# Side-chain changes in a nanobody against a DUF4259 protein

The target is a bacterial DUF4259 domain-containing protein.

Target sequence: MGTWSTDPFGNDTAVDWIYALVEANDLSFIAETLQNVIDIGSDYLEVPEADEAIAAADTIARLKGNFYVKNSYTESLDQWVQNHKLTPPQALVDLAILAMNRILTEPSELLELWQDSEDFDDWAREIQDLKDRLR

Starting nanobody, numbered sequentially along the chain: QVQLVESGGGSVQAGGSLRLSCAASGYTYSISSMAWFRQAPGKGDERVAVIFLLVGYTNYADSVKGRFTISQDNAKNTVYLQMNSLKPEDTALYYCASKLKGNRGRGMDNWGQGTQVTVSS

Modelled complex:
């Protein structure tokens, strides 16, 4: 269990998040996931909240047709997106962008861990790409 | 540490309107979302509307979409449920609930006592 890539679903937390999402029939679970990051305020943002919020933001991008990559880890997510053709409202898109910006702002455990690795530039580029795909 | 008090219930004829209020007090800054639930006689609880207070995202049960509107008044720490085009099947005890920041589960943290809505034909 852990992290194996810089992409939004390259970790166990994000993949486990998919299992909860596919039980939903509306966008409330996505909204709650993103709100959890914002609710931290200026406190220390821990990795599980950040990884789940990145997964939720990427799911919004997929609902808009702006996906990054489809692979075996995202199979059930992509099926859910196809079956629930939900249009994310602007308020939810705005929440996703706020959450991505919070993840990139100290104090943020996920930011600290990637900054300490040789893959930081790749990860940061993927977060910026995700923000672009949300617009 | 959050208290919720509902008001605005009562009796109305089918096709009528009511507006429910849920006033929050205590640690209200800790509230991330609020919802309205209803319980009809002999039935389980149904969440009819939810509002995420920061961005104003709302969602509704299919049975009330287009007829009910949830809204907030930030200055009064109050959430409303505007109920239009009421039907006899809307008869229920209506109660509000709040979810606190940091609650990662699906359950609500605080519940009000409820206000009765009765819709007669």
């Amino acid at each position: 269990m852990g992290t194996w890539s810089t992409d939004p679903f390259g970790n166990d937390t994000a993949v486990d998040w998919i299992y909860a999402l596919v039980e939903a029939n509306d966008l409330s679970f996505i909204a709650e996931t993103l709100q959890n990051v914002i609710d931290i305020g200026s406190d220390y943002l821990e990795v599980p909240e950040a990884d789940e919020a990145i997964a939720a933001a990427d799911t919004i991008a997929r609902l808009k047709g702006n996906f990054y990559v489809k692979n075996s880890y995202t199979e059930s997510l992509d099926q859910w997106v196809q079956n629930h053709k939900l249009t994310p409202p602007q308020a939810l898109v705005d929440l996703a962008i706020l959450a991505m910006n919070r993840i990139l702002t100290e104090p943020s455990e996920l930011l600290e861990l990637w900054q300490d690795s040789e893959d930081f530039d790749d990860w940061a580029r993927e977060i910026q790409d995700l923000k672009d795909r949300l617009r | 540490q959050v208290q919720l008090v509902e008001s605005g219930g009562g009796s109305v004829q089918a096709g009528g309107s009511l507006r429910l209020s849920c006033a929050a007090s205590g640690y209200t800054y800790s509230i991330s979302s609020m919802a309205w639930f209803r319980q009809a006689p002999g039935k389980g609880d149904e969440r009819v509307a939810v509002i995420f207070l920061l961005v104003g995202y709302t969602n509704y049960a299919d049975s009330v979409k287009g007829r009910f509107t949830i809204s907030q008044d930030n200055a009064k720490n109050t959430v409303y449920l505007q109920m239009n085009s009421l039907k006899p099947e809307d008869t229920a005890l209506y109660y509000c609930a709040s979810k606190l920041k940091g609650n990662r589960g699906r359950g609500m943290d605080n519940w009000g006592q409820g206000t009765q809505v009765t819709v007669s034909s």

Every structure and effect reported here is computed rather than measured.

## Trial 1: Val55Pro

Binder Val55 lies in CDR2, with no assignable contacts because the starting design has no reliable placement on the target. The Val55Pro variant's predicted binding underperforms the running best, here the starting design. Its placement is also uncertain, so contacts cannot explain the drop. Valine stays.

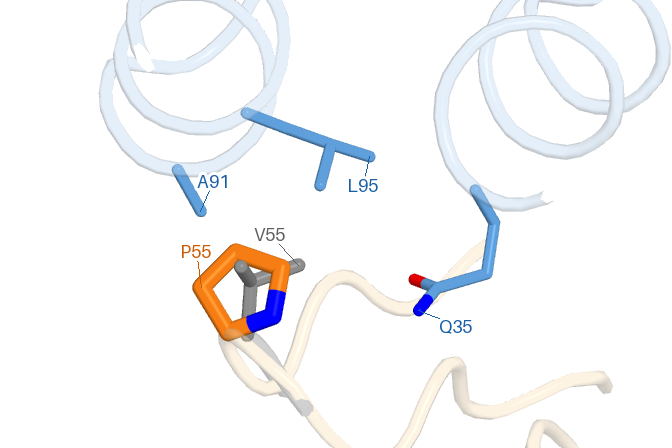
Val55Pro, with the old side chain in gray, the new one in orange, and target Gln35, Ala91 and Leu95 in blue. The close-ups each come from a single predicted structure, whose polar contacts are dashed; the text counts only contacts that most of the models share.

## Trial 2: Phe52Leu

Consider Phe52Leu, at another CDR2 residue with no assignable contacts. Relative to the running best, predicted affinity is greatly raised.

The complex is now modelled with confidence, and Leu52 rests against Ala31, Glu32 and Gln35 on a target helix. A smaller, branched hydrocarbon probably fits this surface better than a flat ring. The change is carried forward.

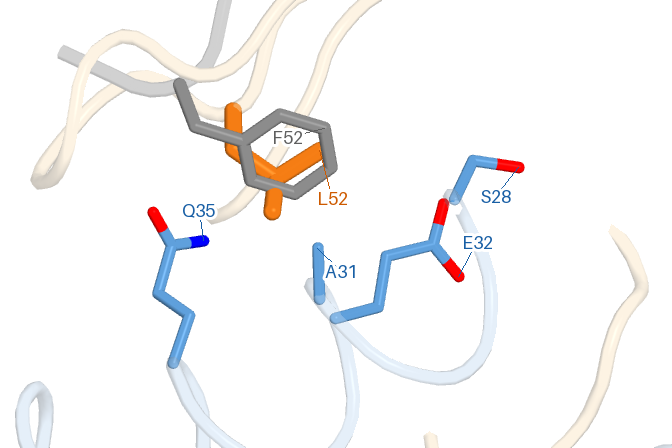
Phe52Leu with target Ser28, Ala31, Glu32 and Gln35.

## Trial 3: Leu54Tyr

In CDR2, Leu54 lies against target Gln35, Ile38 and Asp39 and makes a backbone hydrogen bond with Gln35. Think of Leu54Tyr as a neutral change for predicted binding.

Tyrosine keeps the same contacts, so its ring seems to add little. Binder Lys101 gains a salt bridge with target Asp39, without net benefit. The change is not kept.

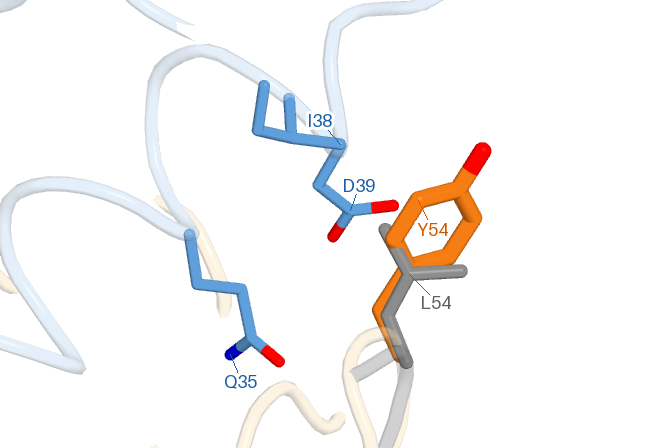
Leu54Tyr with target Gln35, Ile38 and Asp39.

## Trial 4: Leu54Thr

Leu54Thr puts a small polar residue in place of the same leucine, which touches target Gln35, Ile38 and Asp39. This variant is predicted to bind more tightly than the running best.

Threonine gives up Ile38, keeps the packing and backbone bond with Gln35, and adds a hydrogen bond to Asp39. Its short side chain likely holds a hydroxyl at a suitable distance from that carboxylate, as neither leucine nor tyrosine does. Thr54 joins the running best.

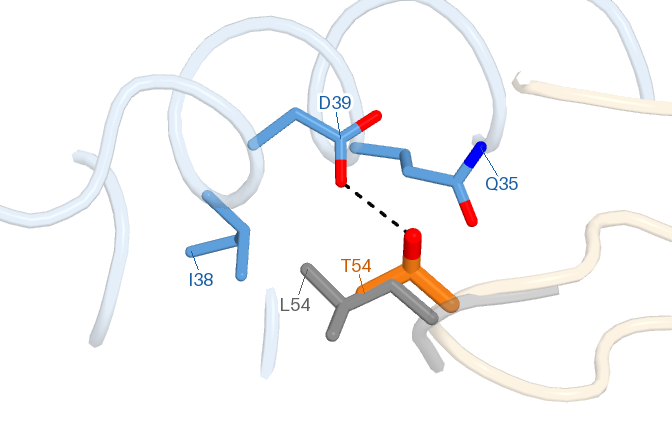
Leu54Thr with target Gln35, Ile38 and Asp39.

## Trial 5: Val50Phe

Val50, in CDR2, only grazes target Ser28. The Val50Phe variant's modelled binding underperforms the running best.

The ring presses against target Ser28 and Glu32, and binder Lys99 gains packing with Glu32. However, binder Ser32 and Thr54 lose their backbone bonds with target Gln35, and Thr54 loses its bond to target Asp39. The added bulk may shift the loops out of register with the helix. Valine stays.

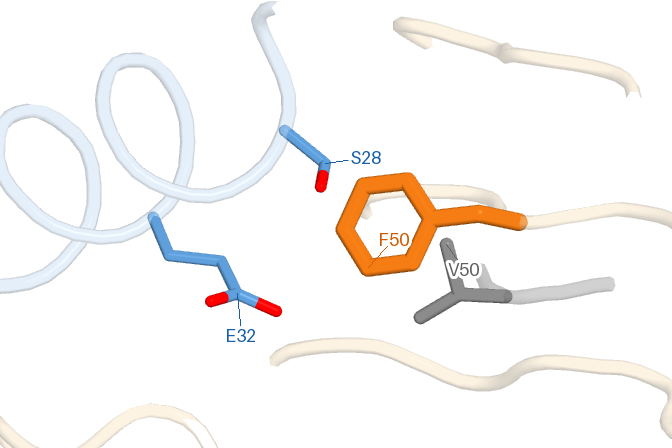
Val50Phe with target Ser28 and Glu32.

## Trial 6: Val55Ala

Consider Val55Ala, which trims a CDR2 residue that now touches target Gln35 and Leu95 and makes a backbone hydrogen bond with Gln35. Relative to the running best, predicted affinity is essentially unchanged.

Alanine loses the packing against Gln35 but retains the backbone bond and the Leu95 contact, suggesting that valine's extra methyl groups matter little. The change is set aside.

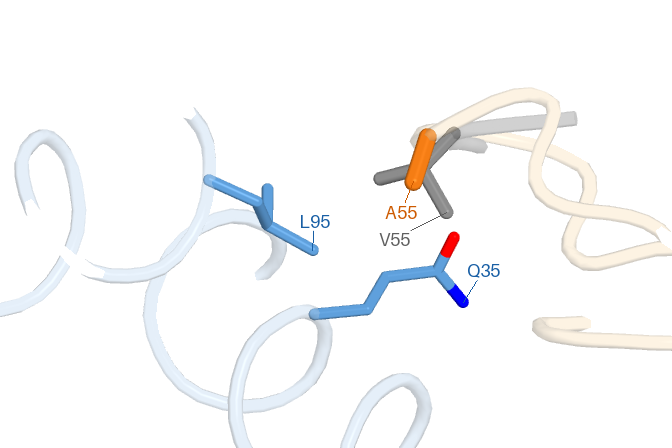
Val55Ala with target Gln35 and Leu95.

## Trial 7: Leu53Ser

Leu53, in CDR2, makes only glancing contact with target Gln35. Think of Leu53Ser as neutral for computed binding. Serine's contact is just as faint, so this side chain probably contributes little to the interface. Leucine stays.

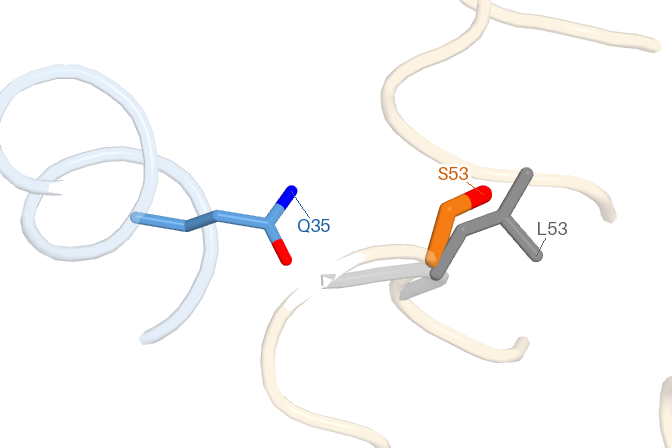
Leu53Ser with target Gln35.

## Trial 8: Ser32Arg

Binder Ser32, in CDR1, makes a backbone hydrogen bond with target Gln35. The Ser32Arg variant is predicted to bind far less tightly than the running best.

Arginine keeps that bond, lies along target Glu32, Gln35 and Asn36, and adds a salt bridge to Glu32 and a hydrogen bond to Asn36. Binder Lys99 also gains packing with Glu32, but binder Thr54 loses its backbone bond with Gln35. The long side chain may disturb CDR2 at a cost the new contacts cannot repay. Serine stays.

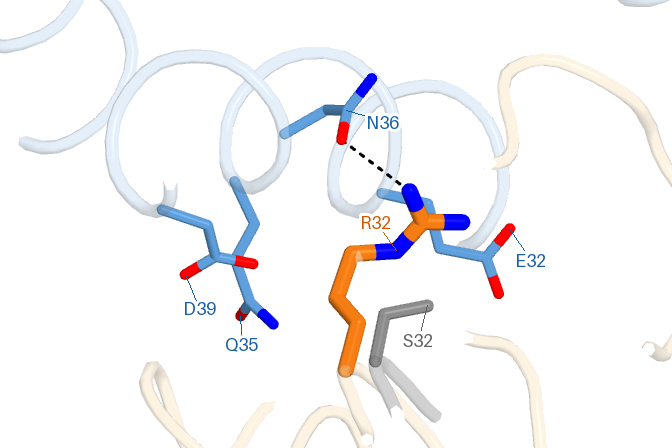
Ser32Arg with target Glu32, Gln35, Asn36 and Asp39.

## Trial 9: Arg104Pro

In CDR3, Arg104 rests against target Pro48, Glu49 and Glu52, forming a salt bridge with Glu52. The Arg104Pro variant's predicted binding falls far below the running best.

Proline touches target Phe29 and Glu32 instead, and binder Arg106 loses its packing with target Ala20, Glu23 and Phe29. Removing the charge and constraining the backbone probably rearranges the loop. The change is dropped.

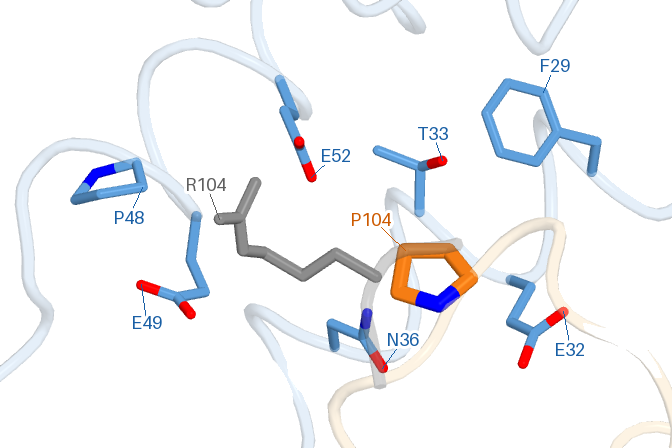
Arg104Pro with target Phe29, Glu32, Thr33, Asn36, Pro48, Glu49 and Glu52.

## Trial 10: Tyr57Ala

Consider Tyr57Ala, at a CDR2 residue that covers target Leu27, Ser28 and Ala31. Relative to the running best, predicted affinity is sharply lowered.

The nanobody can no longer be placed reliably. The broad ring likely anchors it on a patch that a methyl group cannot span. Tyrosine stays.

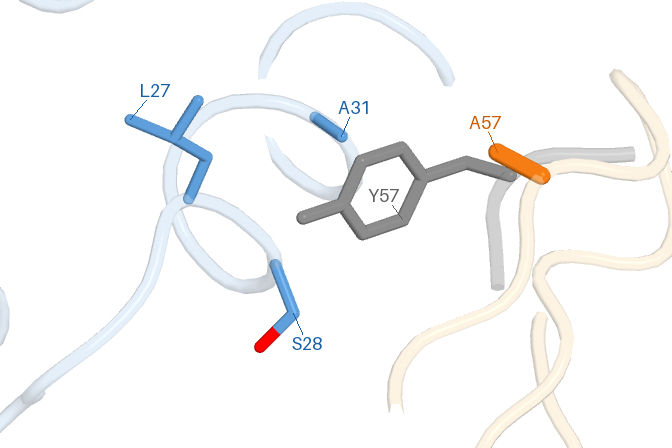
Tyr57Ala, laid onto the earlier design's pose, with target Leu27, Ser28 and Ala31.

## Trial 11: Met108Tyr

Met108, in CDR3, has no consistent contact with the target. Think of Met108Tyr as an upgrade to predicted binding.

Tyrosine only brushes target Glu32, which does not explain the gain. It might support the shape of CDR3, though that is conjecture. The change is carried forward.

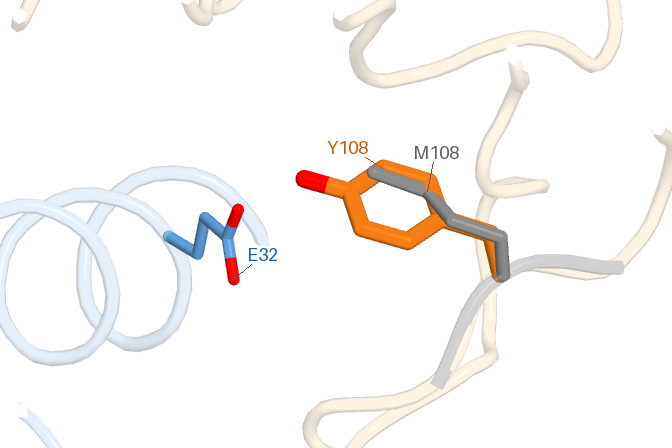
Met108Tyr with target Glu32.

## Trial 12: Leu52His

Leu52, in CDR2, sits against target Ala31, Glu32 and Gln35. The Leu52His variant is expected to bind far less tightly than the running best.

No dependable binding arrangement emerges, as with the original phenylalanine. A flat ring may suit this spot poorly, and histidine adds polarity as well. Leucine stays.

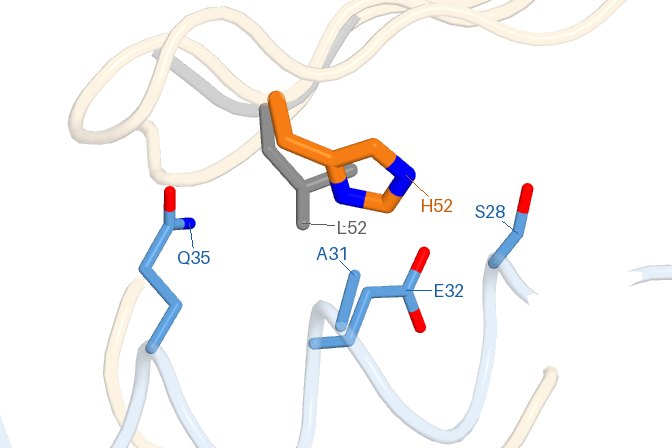
Leu52His with target Ser28, Ala31, Glu32 and Gln35.

## Trial 13: Arg104Lys

Arg104Lys exchanges one positive side chain for another where CDR3 meets target Pro48, Glu49 and Glu52. The variant's modelled binding underperforms the running best by a wide margin.

Lysine forms salt bridges with Glu49 and Glu52 but no longer packs against Pro48 or Glu49. Binder Arg106 also loses its packing with target Ala20 and Phe29. Charge alone appears insufficient: arginine's flat guanidinium group may seat the loop in a way that neither lysine nor proline can. Arginine stays.

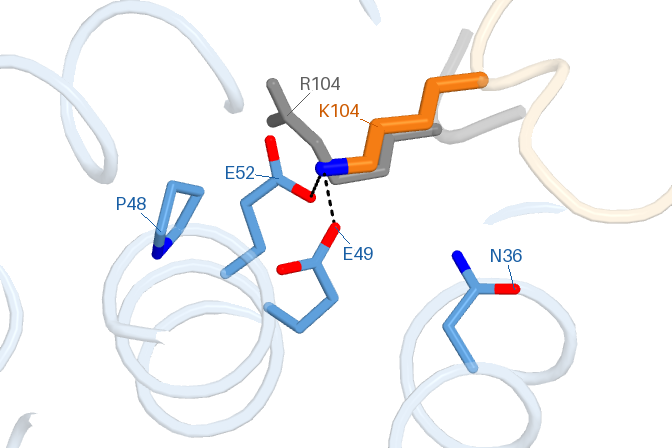
Arg104Lys with target Asn36, Pro48, Glu49 and Glu52.

## Trial 14: Leu52Ser

Consider Leu52Ser, again at the CDR2 contact with target Ala31, Glu32 and Gln35. Relative to the running best, computed affinity is greatly lowered.

The nanobody's position becomes uncertain. Serine is probably too small and polar to fill the space, so leucine's advantage seems to involve more than avoiding a ring. The change is dropped.

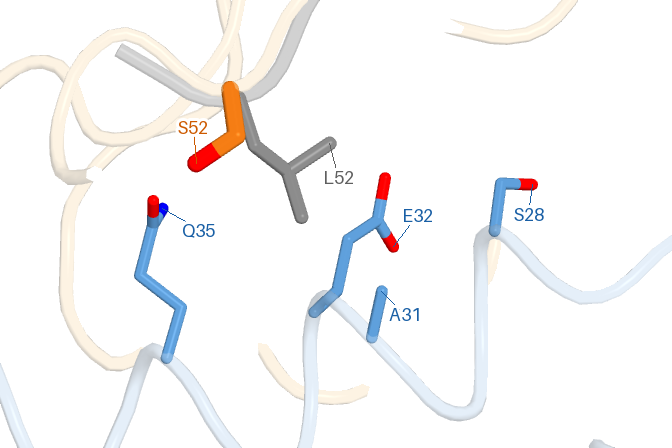
Leu52Ser, laid onto the earlier design's pose, with target Ser28, Ala31, Glu32 and Gln35.

## Trial 15: Lys99Leu

Lys99, in CDR3, forms a salt bridge with target Glu32. Think of Lys99Leu as a large downgrade to predicted binding.

Leucine scarcely reaches Glu32, and binder Arg106 loses its packing with target Phe29. The likely cost is leaving an acidic group at the interface without its positive partner. Lysine stays.

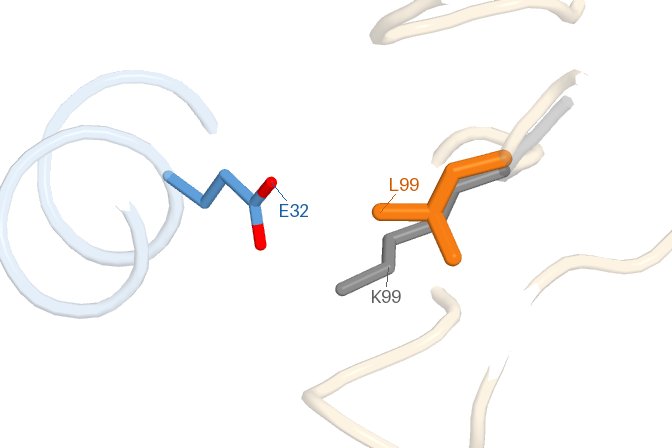
Lys99Leu with target Glu32.

## Trial 16: Lys101Gln

Lys101, in CDR3, lies against target Asp39. The Lys101Gln variant is predicted to bind far less tightly than the running best.

The modelled complex is too uncertain to assign contacts. Lysine's charge may matter near Asp39 even without a steady salt bridge. The change is not kept.

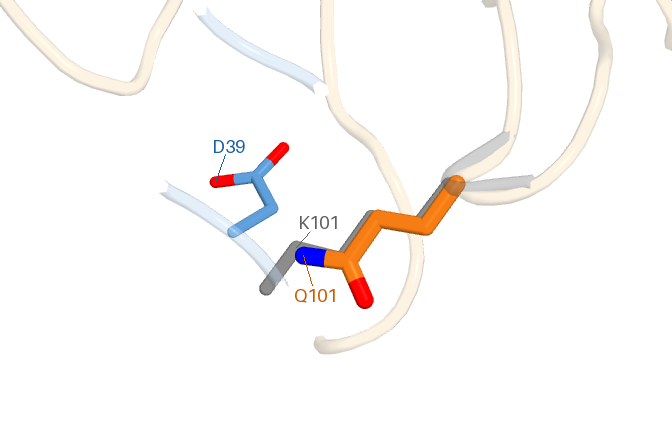
Lys101Gln, laid onto the earlier design's pose, with target Asp39.

## The resulting design

The best design is Phe52Leu+Leu54Thr+Met108Tyr, with a confidently modelled interface and far better predicted binding than the start.

Final sequence: QVQLVESGGGSVQAGGSLRLSCAASGYTYSISSMAWFRQAPGKGDERVAVILLTVGYTNYADSVKGRFTISQDNAKNTVYLQMNSLKPEDTALYYCASKLKGNRGRGYDNWGQGTQVTVSS

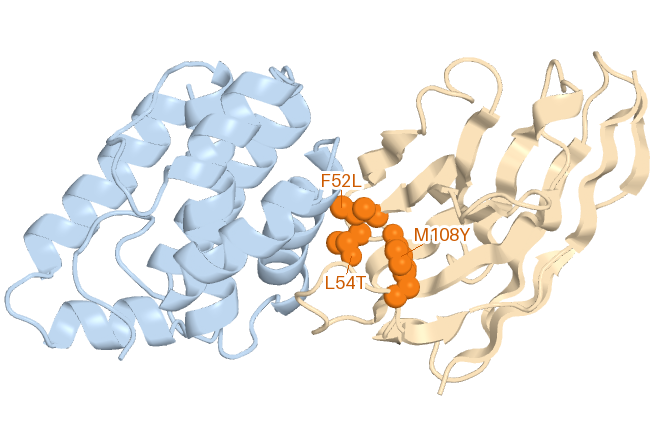
The whole final complex, with the target in pale blue, the binder in pale orange and the side chains of Phe52Leu+Leu54Thr+Met108Tyr as orange spheres.

## What this target wants from a binder

The predictions favor a CDR2 fitted closely to the target helix running from Leu27 to Asp39. That means a medium aliphatic side chain at binder position 52 (leucine), a broad ring at 57 (tyrosine) and a short hydroxyl-bearing residue at 54 (threonine). Binder residues 32, 54 and 55 make backbone hydrogen bonds with target Gln35. Framework Arg47 pairs with target Asp26, though no trial tests it.

They also favor a positive CDR3 against this acidic surface: Lys99 at target Glu32, Lys101 beside target Asp39, and arginine specifically at 104, by target Glu52. Binder Arg106 adds packing on target Ala20, Glu23 and Phe29. Tyrosine is preferred to methionine at binder position 108 for unclear reasons, while 53 and 55 tolerate smaller residues.

The predictions argue against added bulk at binder positions 32 and 50, rings or small polar residues at 52, trimming Tyr57, and removing the charges at 99, 101 or 104. Proline at 55 is also disfavored, at least in the starting design. New contacts deserve caution whenever they displace the existing hydrogen bonds with target Gln35.